The target is a KTSC domain-containing protein from Hymenobacter, possibly a single domain of it.

Target sequence: MPYSLQTFQSIPFEQQVTVVWNEGKYIATRYEEEDTVGLYHMDGGFFVELYYDSYQNKMVERTNSFSDPEGLEDYTPYVKLNDLM

Starting antibody Fv, with heavy (HC) and light (LC) chains each numbered sequentially: VH: EVQLQESGPSLVKPSQTLSLTCSVTGDSIIPNLWSWIRKFPGNKLEYMGYIIDEFIKEYHPSLKSRISITRDTSKNQYYLQLNSVTTEDTATYYCARGLIGYWGQGTSVTVSS VL: DIVLTQSPATLSVTPGDSVSLSCRASQSVSILVHWYQQKSHESPRLLIKYASELESGIPSRFSGSGSGTDFTLSINSVETEDFGMYFCQQSYLFKLTFGGGTKLEIK

Co-folded model of the target and the binder:
């Protein structure tokens, strides 16, 4: 049974990353100064960003999850947004 | 419906380098966790390490001095190199996606003179 | 390193018996324990994720419980197809370790 956005946001950080790596569909990468950010689409109809620590090159630092299409604006150079909606 | 398939030699001599390839279909080798796991005779499992990209890798501490995991995104493949093998490296080697649940078929490797 | 200790090492049962397999972690791993079945010449098959969530396609006779350091896989009424190796795995802090395994064999 897929996670809803609300359920996903309620689970601990380590579980969030595990779920994304195992169940998420990679869409695009963007670069934000010191971070590499991976965008994933989840079966429950929402998106998750995994922020990788480019300076340390070791681990996911944080997540950002959302369902609002405004969160996709930074990806328009890489992705056709209509194909995600 | 990610599918992973290991390939490489089934026999390697001691002191040589073991090189294995994981070919991935149904998903792209781009930022995600791609790992190698091995099962020894006697059914013990060991997580060997992972690659996310060329800069973000982690290896089991006992293997750090002789392991390398790399990828080729144009071929949708990632690789294991294990240097200076001994008979204790005889195992079935699996590639895997993520932290749980998506394992390849496994490839049996014997290290023997 | 987080050590997972599985017990018993071998469990001999008759089909129809109900059994429980133990996995104990050397420190708390929250609910980030996962259970696999592996039969001869096959890849490990995920049964239970996040301590208690049954993977799609796995029979309901399998169940999991636990959190922190003590975890249990239960099989209600073992069937002949259930014999094989069972492993627990933890994924806490993105570092994976496996238990030593429990062999479930026919008595």

Every structure and binding verdict here comes from computation, not experiment.

Q: What do HC I56R in CDR-H2 and LC I31N in CDR-L1 do to the starting design?

A: Predicted binding is stronger, and this mutant becomes the reference. The start has no reliable placement on the target, whereas now HC R56 lies against target Y52 and M59, and LC N31 hydrogen-bonds to target Q15. Arginine offers reach and asparagine a polar amide, but their separate contributions are unknown.

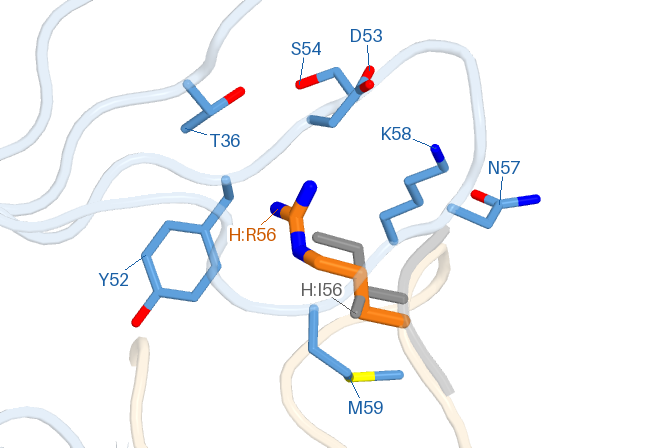
HC I56R near target Y52 and M59, with the old side chain gray, the new one orange and target residues blue. Each close-up shows one of several predicted models, with close polar atoms joined by dashes; some don't hold up in repeat predictions, and the text doesn't count them.

Q: How does a mutant with LC L32Y and, in CDR-L3, LC Y92P compare?

A: It is inferior by the score, so the reference stays. There, LC L32 rests on target E14 and Q15, and LC Y92 grazes E14. The mutant cannot be docked with confidence. Tyrosine may be too bulky, or proline may distort its loop.

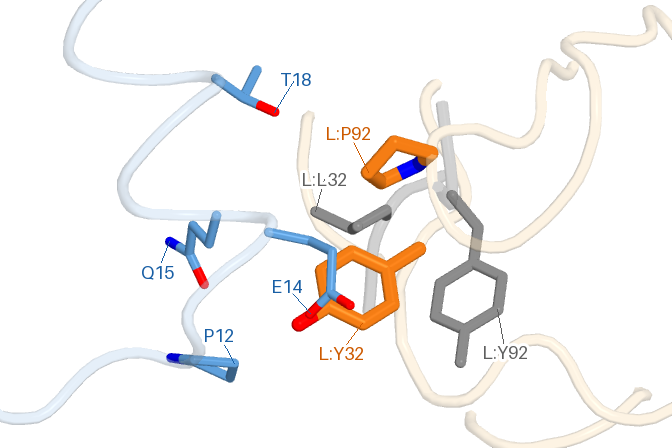
LC L32Y and Y92P, laid onto the reference pose near target E14 and Q15.

Q: What about HC G26E in CDR-H1 together with HC F55W in CDR-H2?

A: Predicted binding is about the same, and neither mutation is kept. HC G26 only brushes target K25, and glutamate makes no lasting contact despite its complementary charge. HC W55 gains a backbone hydrogen bond to target Q56, where phenylalanine had no consistent contact. Both positions seem peripheral.

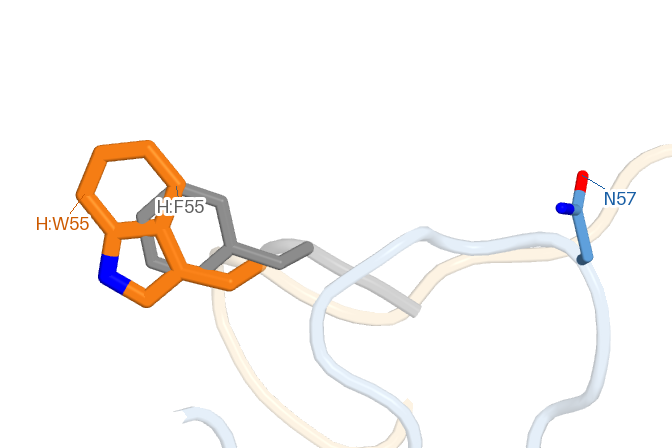
HC F55W beside target N57.

Q: What happens with HC Y50T in CDR-H2 plus LC L32N?

A: The pair is expected to hurt and is dropped. In the reference, HC Y50 presses on target M59 and LC L32 on target E14 and Q15. With small polar residues at both sites, no dependable pose emerges. Lost nonpolar surface is a plausible cause, in either chain or both.

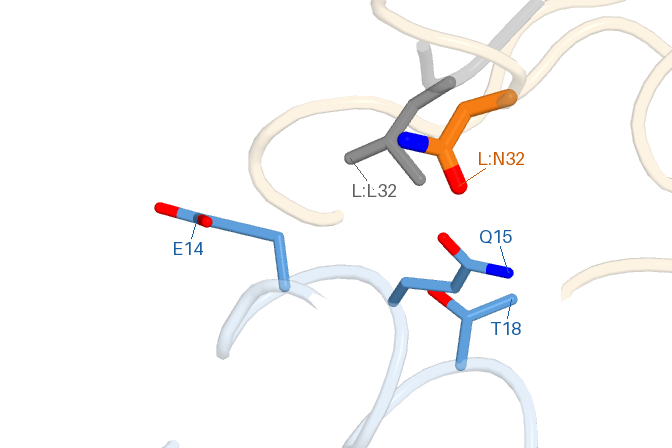
LC L32N with target E14, Q15 and T18.

Q: How do HC P31Y in CDR-H1 and HC G98D in CDR-H3 fare?

A: Predicted binding is far weaker, and the reference stands. HC P31 sits against target Y26 and makes a backbone hydrogen bond to target Y40, while HC G98 just reaches target W21. The mutant has no trustworthy pose. Tyrosine may crowd its neighbors, or aspartate may bring a charge where there is little room.

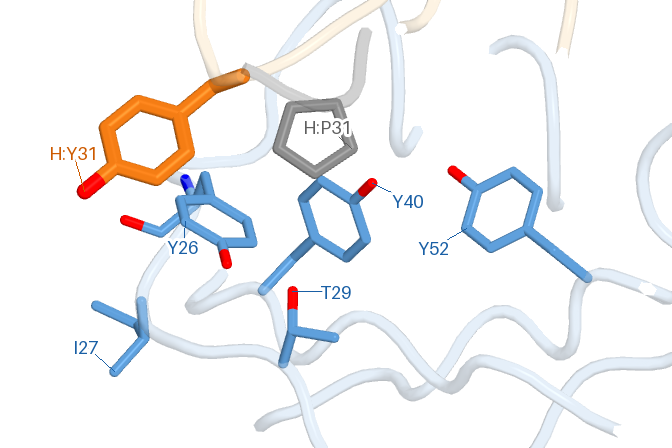
HC P31Y, overlaid on the reference pose near target Y26 and Y40.

Q: What is the effect of HC N32A in CDR-H1 with LC Y92F?

A: This mutant is inferior by the score and is set aside. HC N32 lies on target W21 and hydrogen-bonds to its backbone, which an alanine side chain cannot do. LC Y92, only lightly touching target E14, loses just a hydroxyl. The placement becomes uncertain, and alanine is the likelier cause, though it is not tested alone.

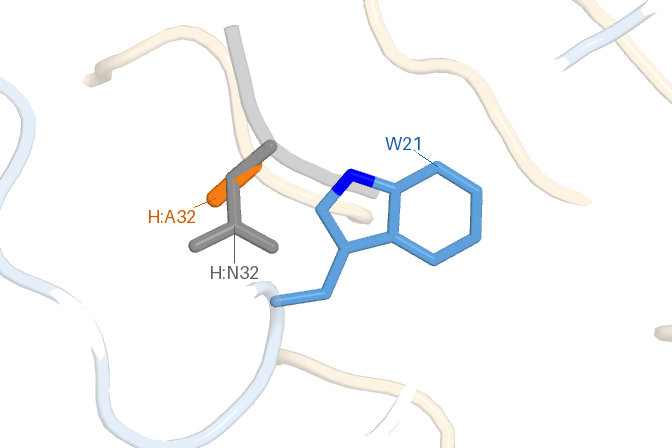
HC N32A next to target W21.

Q: And HC N32Y combined with HC I100T in CDR-H3?

A: Predicted binding is weaker, with no clear pose, so the reference is unchanged. Tyrosine may be too long to reproduce the hydrogen bond from HC N32 to the backbone of target W21. Threonine also offers less hydrocarbon than HC I100, which rests on target T18 and N22. Either could be responsible.

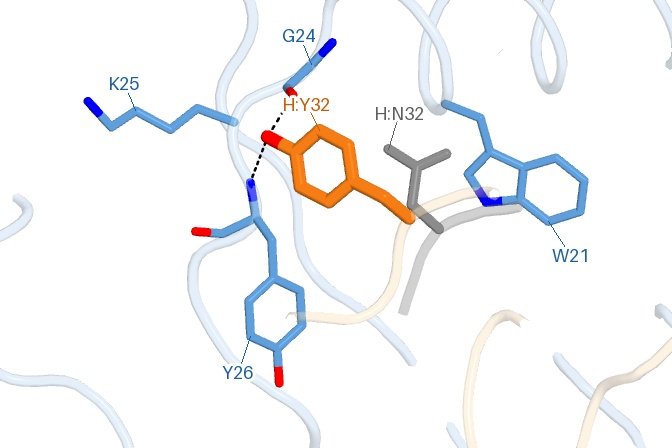
HC N32Y among target W21, G24, K25 and Y26.

Q: What does LC L32F do by itself?

A: It is expected to hurt, and leucine stays. LC L32 fits against target E14 and Q15, but with phenylalanine the complex has no reliable arrangement. Both residues are hydrophobic, so shape probably matters. The earlier mutants with tyrosine and asparagine here agree with a preference for leucine, although each carries a second mutation.

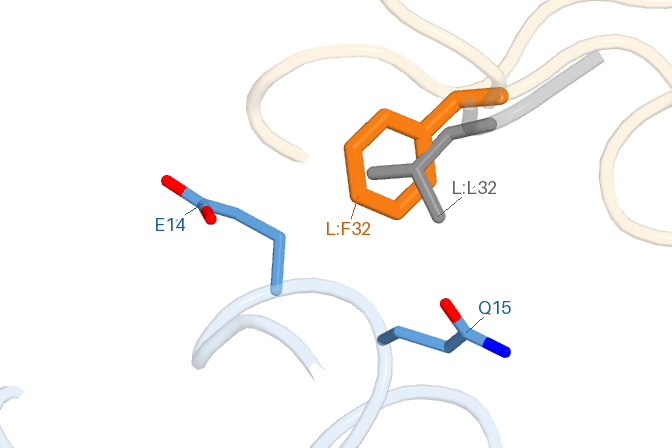
LC L32F beside target E14 and Q15.

Q: How does LC Y50M in CDR-L2 work with LC S91D in CDR-L3?

A: The combination is inferior by the score and is discarded. LC Y50 spreads over Q15, T18 and V19 on the target's helix, and LC S91 skims T18. The mutant's position is unresolved. Flexible methionine may replace the flat ring poorly, or aspartate may be costly to shield from water.

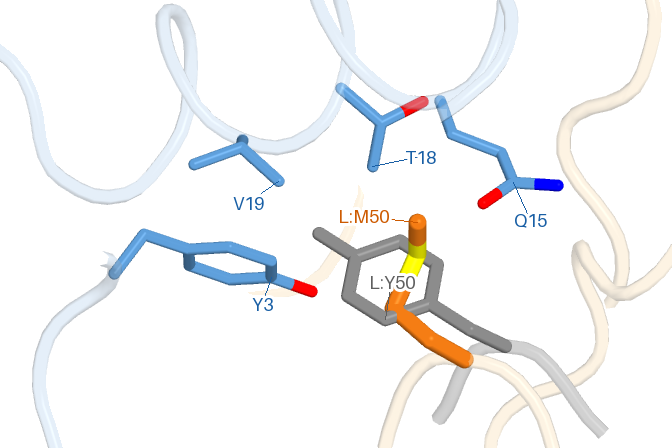
LC Y50M with target Y3, Q15, T18 and V19.

Q: What follows from HC R56S alone?

A: Predicted binding is weaker, so arginine is retained. HC R56 leans on target Y52 and M59, and with serine the antibody no longer docks convincingly. Serine is probably too short to reach them. The starting isoleucine is also shorter than arginine, which fits a need for length.

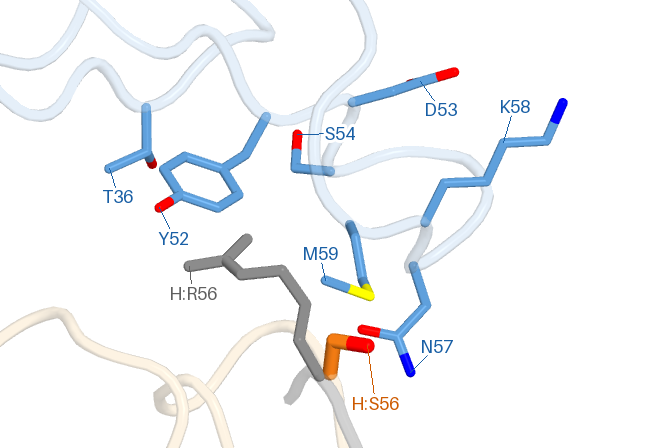
HC R56S near target Y52 and M59.

Q: What if HC P31E and HC N32H arrive together?

A: They are expected to help, and this mutant is the new reference. HC P31 touched target Y26 and Y40, whereas E31 lies against target K25 and hydrogen-bonds to Y26, backbone to backbone. Unlike proline, glutamate has a backbone NH to offer. At HC 32, histidine bonds to the backbone of target G24 instead of W21.

Elsewhere, HC L99 and I100 gain backbone hydrogen bonds to target N22, and LC F94 meets target E14. HC I52 loses target Y52, and HC I100 loses target T18. The added hydrogen bonds may explain the gain, but neither mutation can be credited alone.

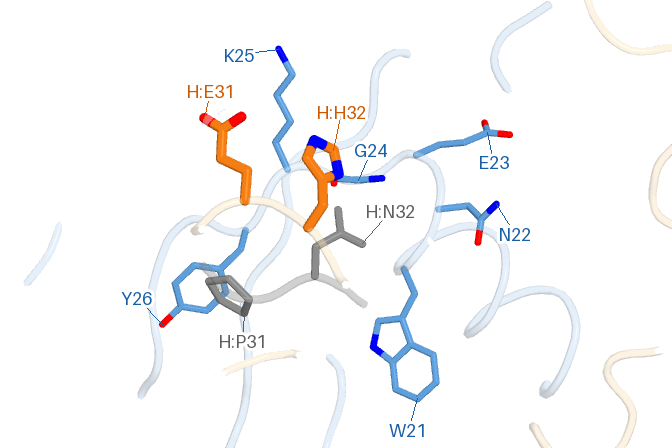
HC P31E and N32H along target W21 to Y26, with the old binder laid onto the new pose.

Q: What does HC D53P in CDR-H2 bring?

A: Predicted binding is far stronger, and the mutation is carried into the reference. Aspartate has no stable contact, while proline nestles against target Y26 and Y40. HC I52 regains target Y52 and HC E54 reaches target Y26 and G38, though HC I30 lets go of Y26. Proline's nonpolar ring suits aromatic faces, and its rigidity may also position the loop.

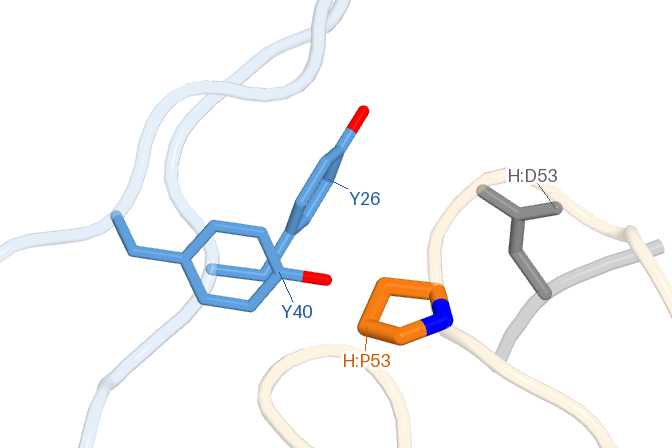
HC D53P with target Y26 and Y40, the old binder superimposed on the new pose.

Q: How does HC G98R compare with this reference?

A: It is inferior by the score, so glycine remains. HC G98 hardly touches target W21 and N22. Arginine packs against target N22 and E23 and hydrogen-bonds to the backbone of N22 and G24, while LC S91 gains a backbone bond to target T18. However, HC H32 loses its bond to G24, HC P53 leaves target Y40, and HC L99 leaves T18. The new contacts seem to displace more valuable ones.

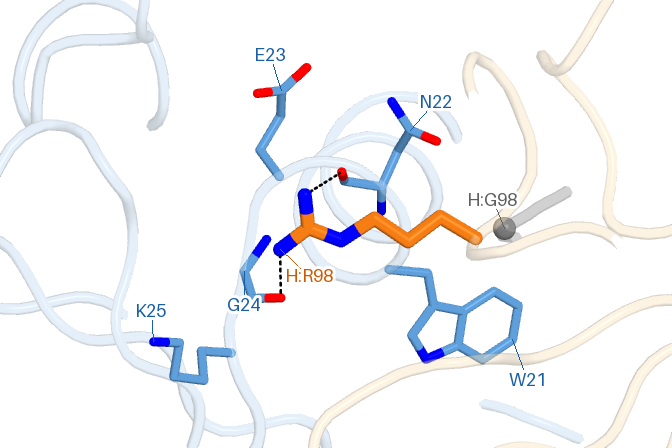
HC G98R beside target W21 to K25.

Q: What comes of HC I52W in CDR-H2 with LC N31T?

A: Predicted binding is weaker, and both mutations are left behind. HC I52 touches target W21, Y52 and M59, but tryptophan keeps only W21. HC Y50, P53 and E54 also lose target M59, Y40 and G38, respectively. LC T31 preserves the hydrogen bond to target Q15, so the bulky tryptophan is the more likely cause.

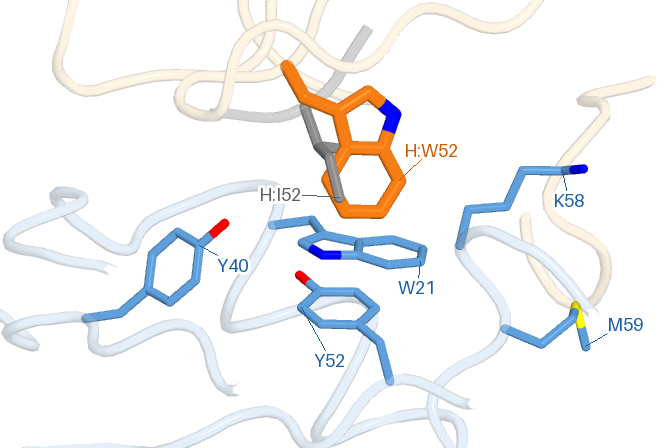
HC I52W near target W21, Y52 and M59.

Q: What if HC G98R is paired with its neighbor HC L99G?

A: This is expected to hurt greatly, and the reference holds. Arginine again bonds to the backbone of target N22 and G24. HC G99 keeps the backbone bond to N22 but lacks leucine's packing on target T18 and W21. HC H32, Y50 and I52 also lose target K25, M59 and W21, respectively. The larger drop than with G98R alone suggests that leucine's side chain matters.

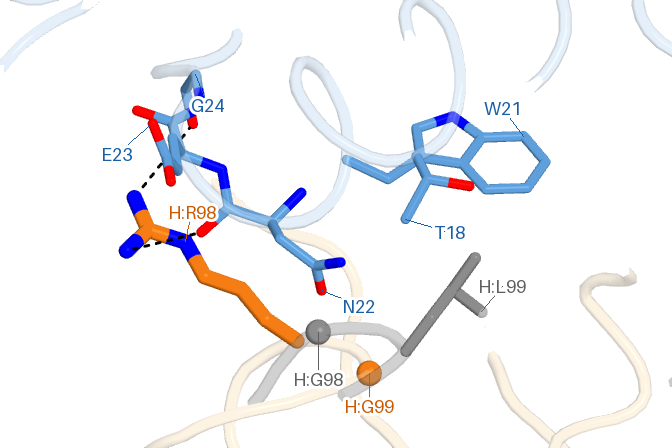
HC G98R and L99G with target T18 and W21 to G24.

Q: What does HC L33Y in CDR-H1 do?

A: It is inferior by the score and is not adopted. Leucine and tyrosine both lie against target W21. LC S91 gains a hydrogen bond to target T18, while LC F94 loses target E14. These small shifts do not clearly explain the result.

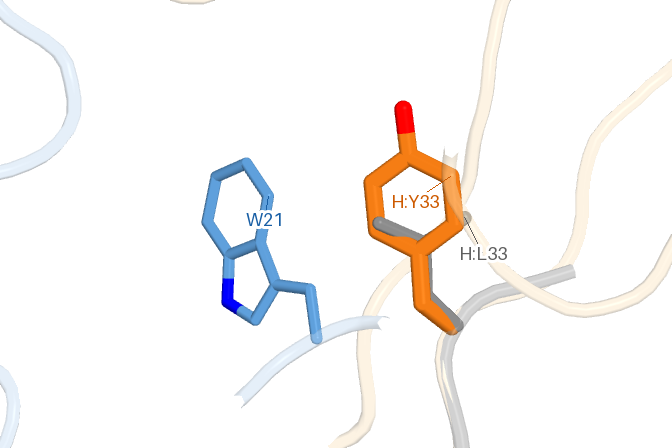
HC L33Y next to target W21.

Q: Which design is best overall?

A: It is the mutant carrying HC P31E, N32H, D53P and I56R with LC I31N. Its predicted binding is far stronger than the start's, though the modelled interface is only moderately confident.

Its sequence: VH: EVQLQESGPSLVKPSQTLSLTCSVTGDSIIEHLWSWIRKFPGNKLEYMGYIIPEFRKEYHPSLKSRISITRDTSKNQYYLQLNSVTTEDTATYYCARGLIGYWGQGTSVTVSS VL: DIVLTQSPATLSVTPGDSVSLSCRASQSVSNLVHWYQQKSHESPRLLIKYASELESGIPSRFSGSGSGTDFTLSINSVETEDFGMYFCQQSYLFKLTFGGGTKLEIK

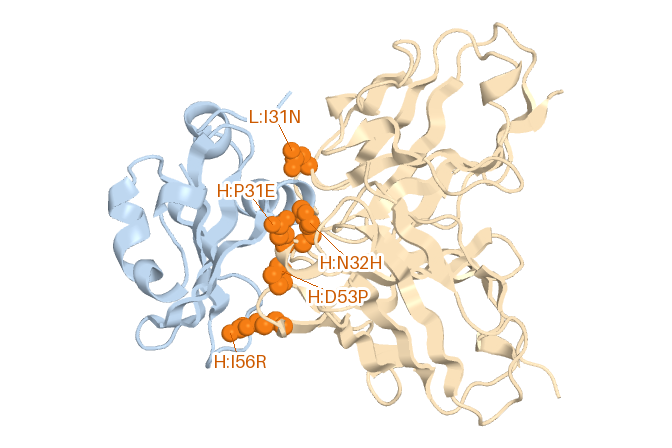
The final complex, with the target pale blue, the binder pale orange and side chains that differ from the start as orange spheres.

Q: What does this target want from a binder?

A: The predictions favor snug nonpolar cover for its aromatic residues. HC L33, I52 and L99 and LC F94 surround target W21. Proline at HC 53, the clearest single gain, meets target Y26 and Y40. HC E54 hydrogen-bonds to target Y40 and Y52, the long HC R56 reaches Y52, and HC Y50 covers M59.

They also favor hydrogen bonds along target N22 to Y26, supplied by HC E31, H32 and R97 and the backbone of HC L99 and I100. On the target's helix, the preferred design has leucine at LC 32 against E14 and Q15, an aromatic LC Y50 over Q15, T18 and V19, and a small polar partner for Q15 at LC 31. Framework residue LC K49 adds a salt bridge to target E23.

The predictions argue against aromatic rings at LC 32, HC 33 and probably HC 52, against arginine in place of HC G98, and against trimming HC R56 or L99. New contacts appear worthwhile mainly when the surrounding fit survives.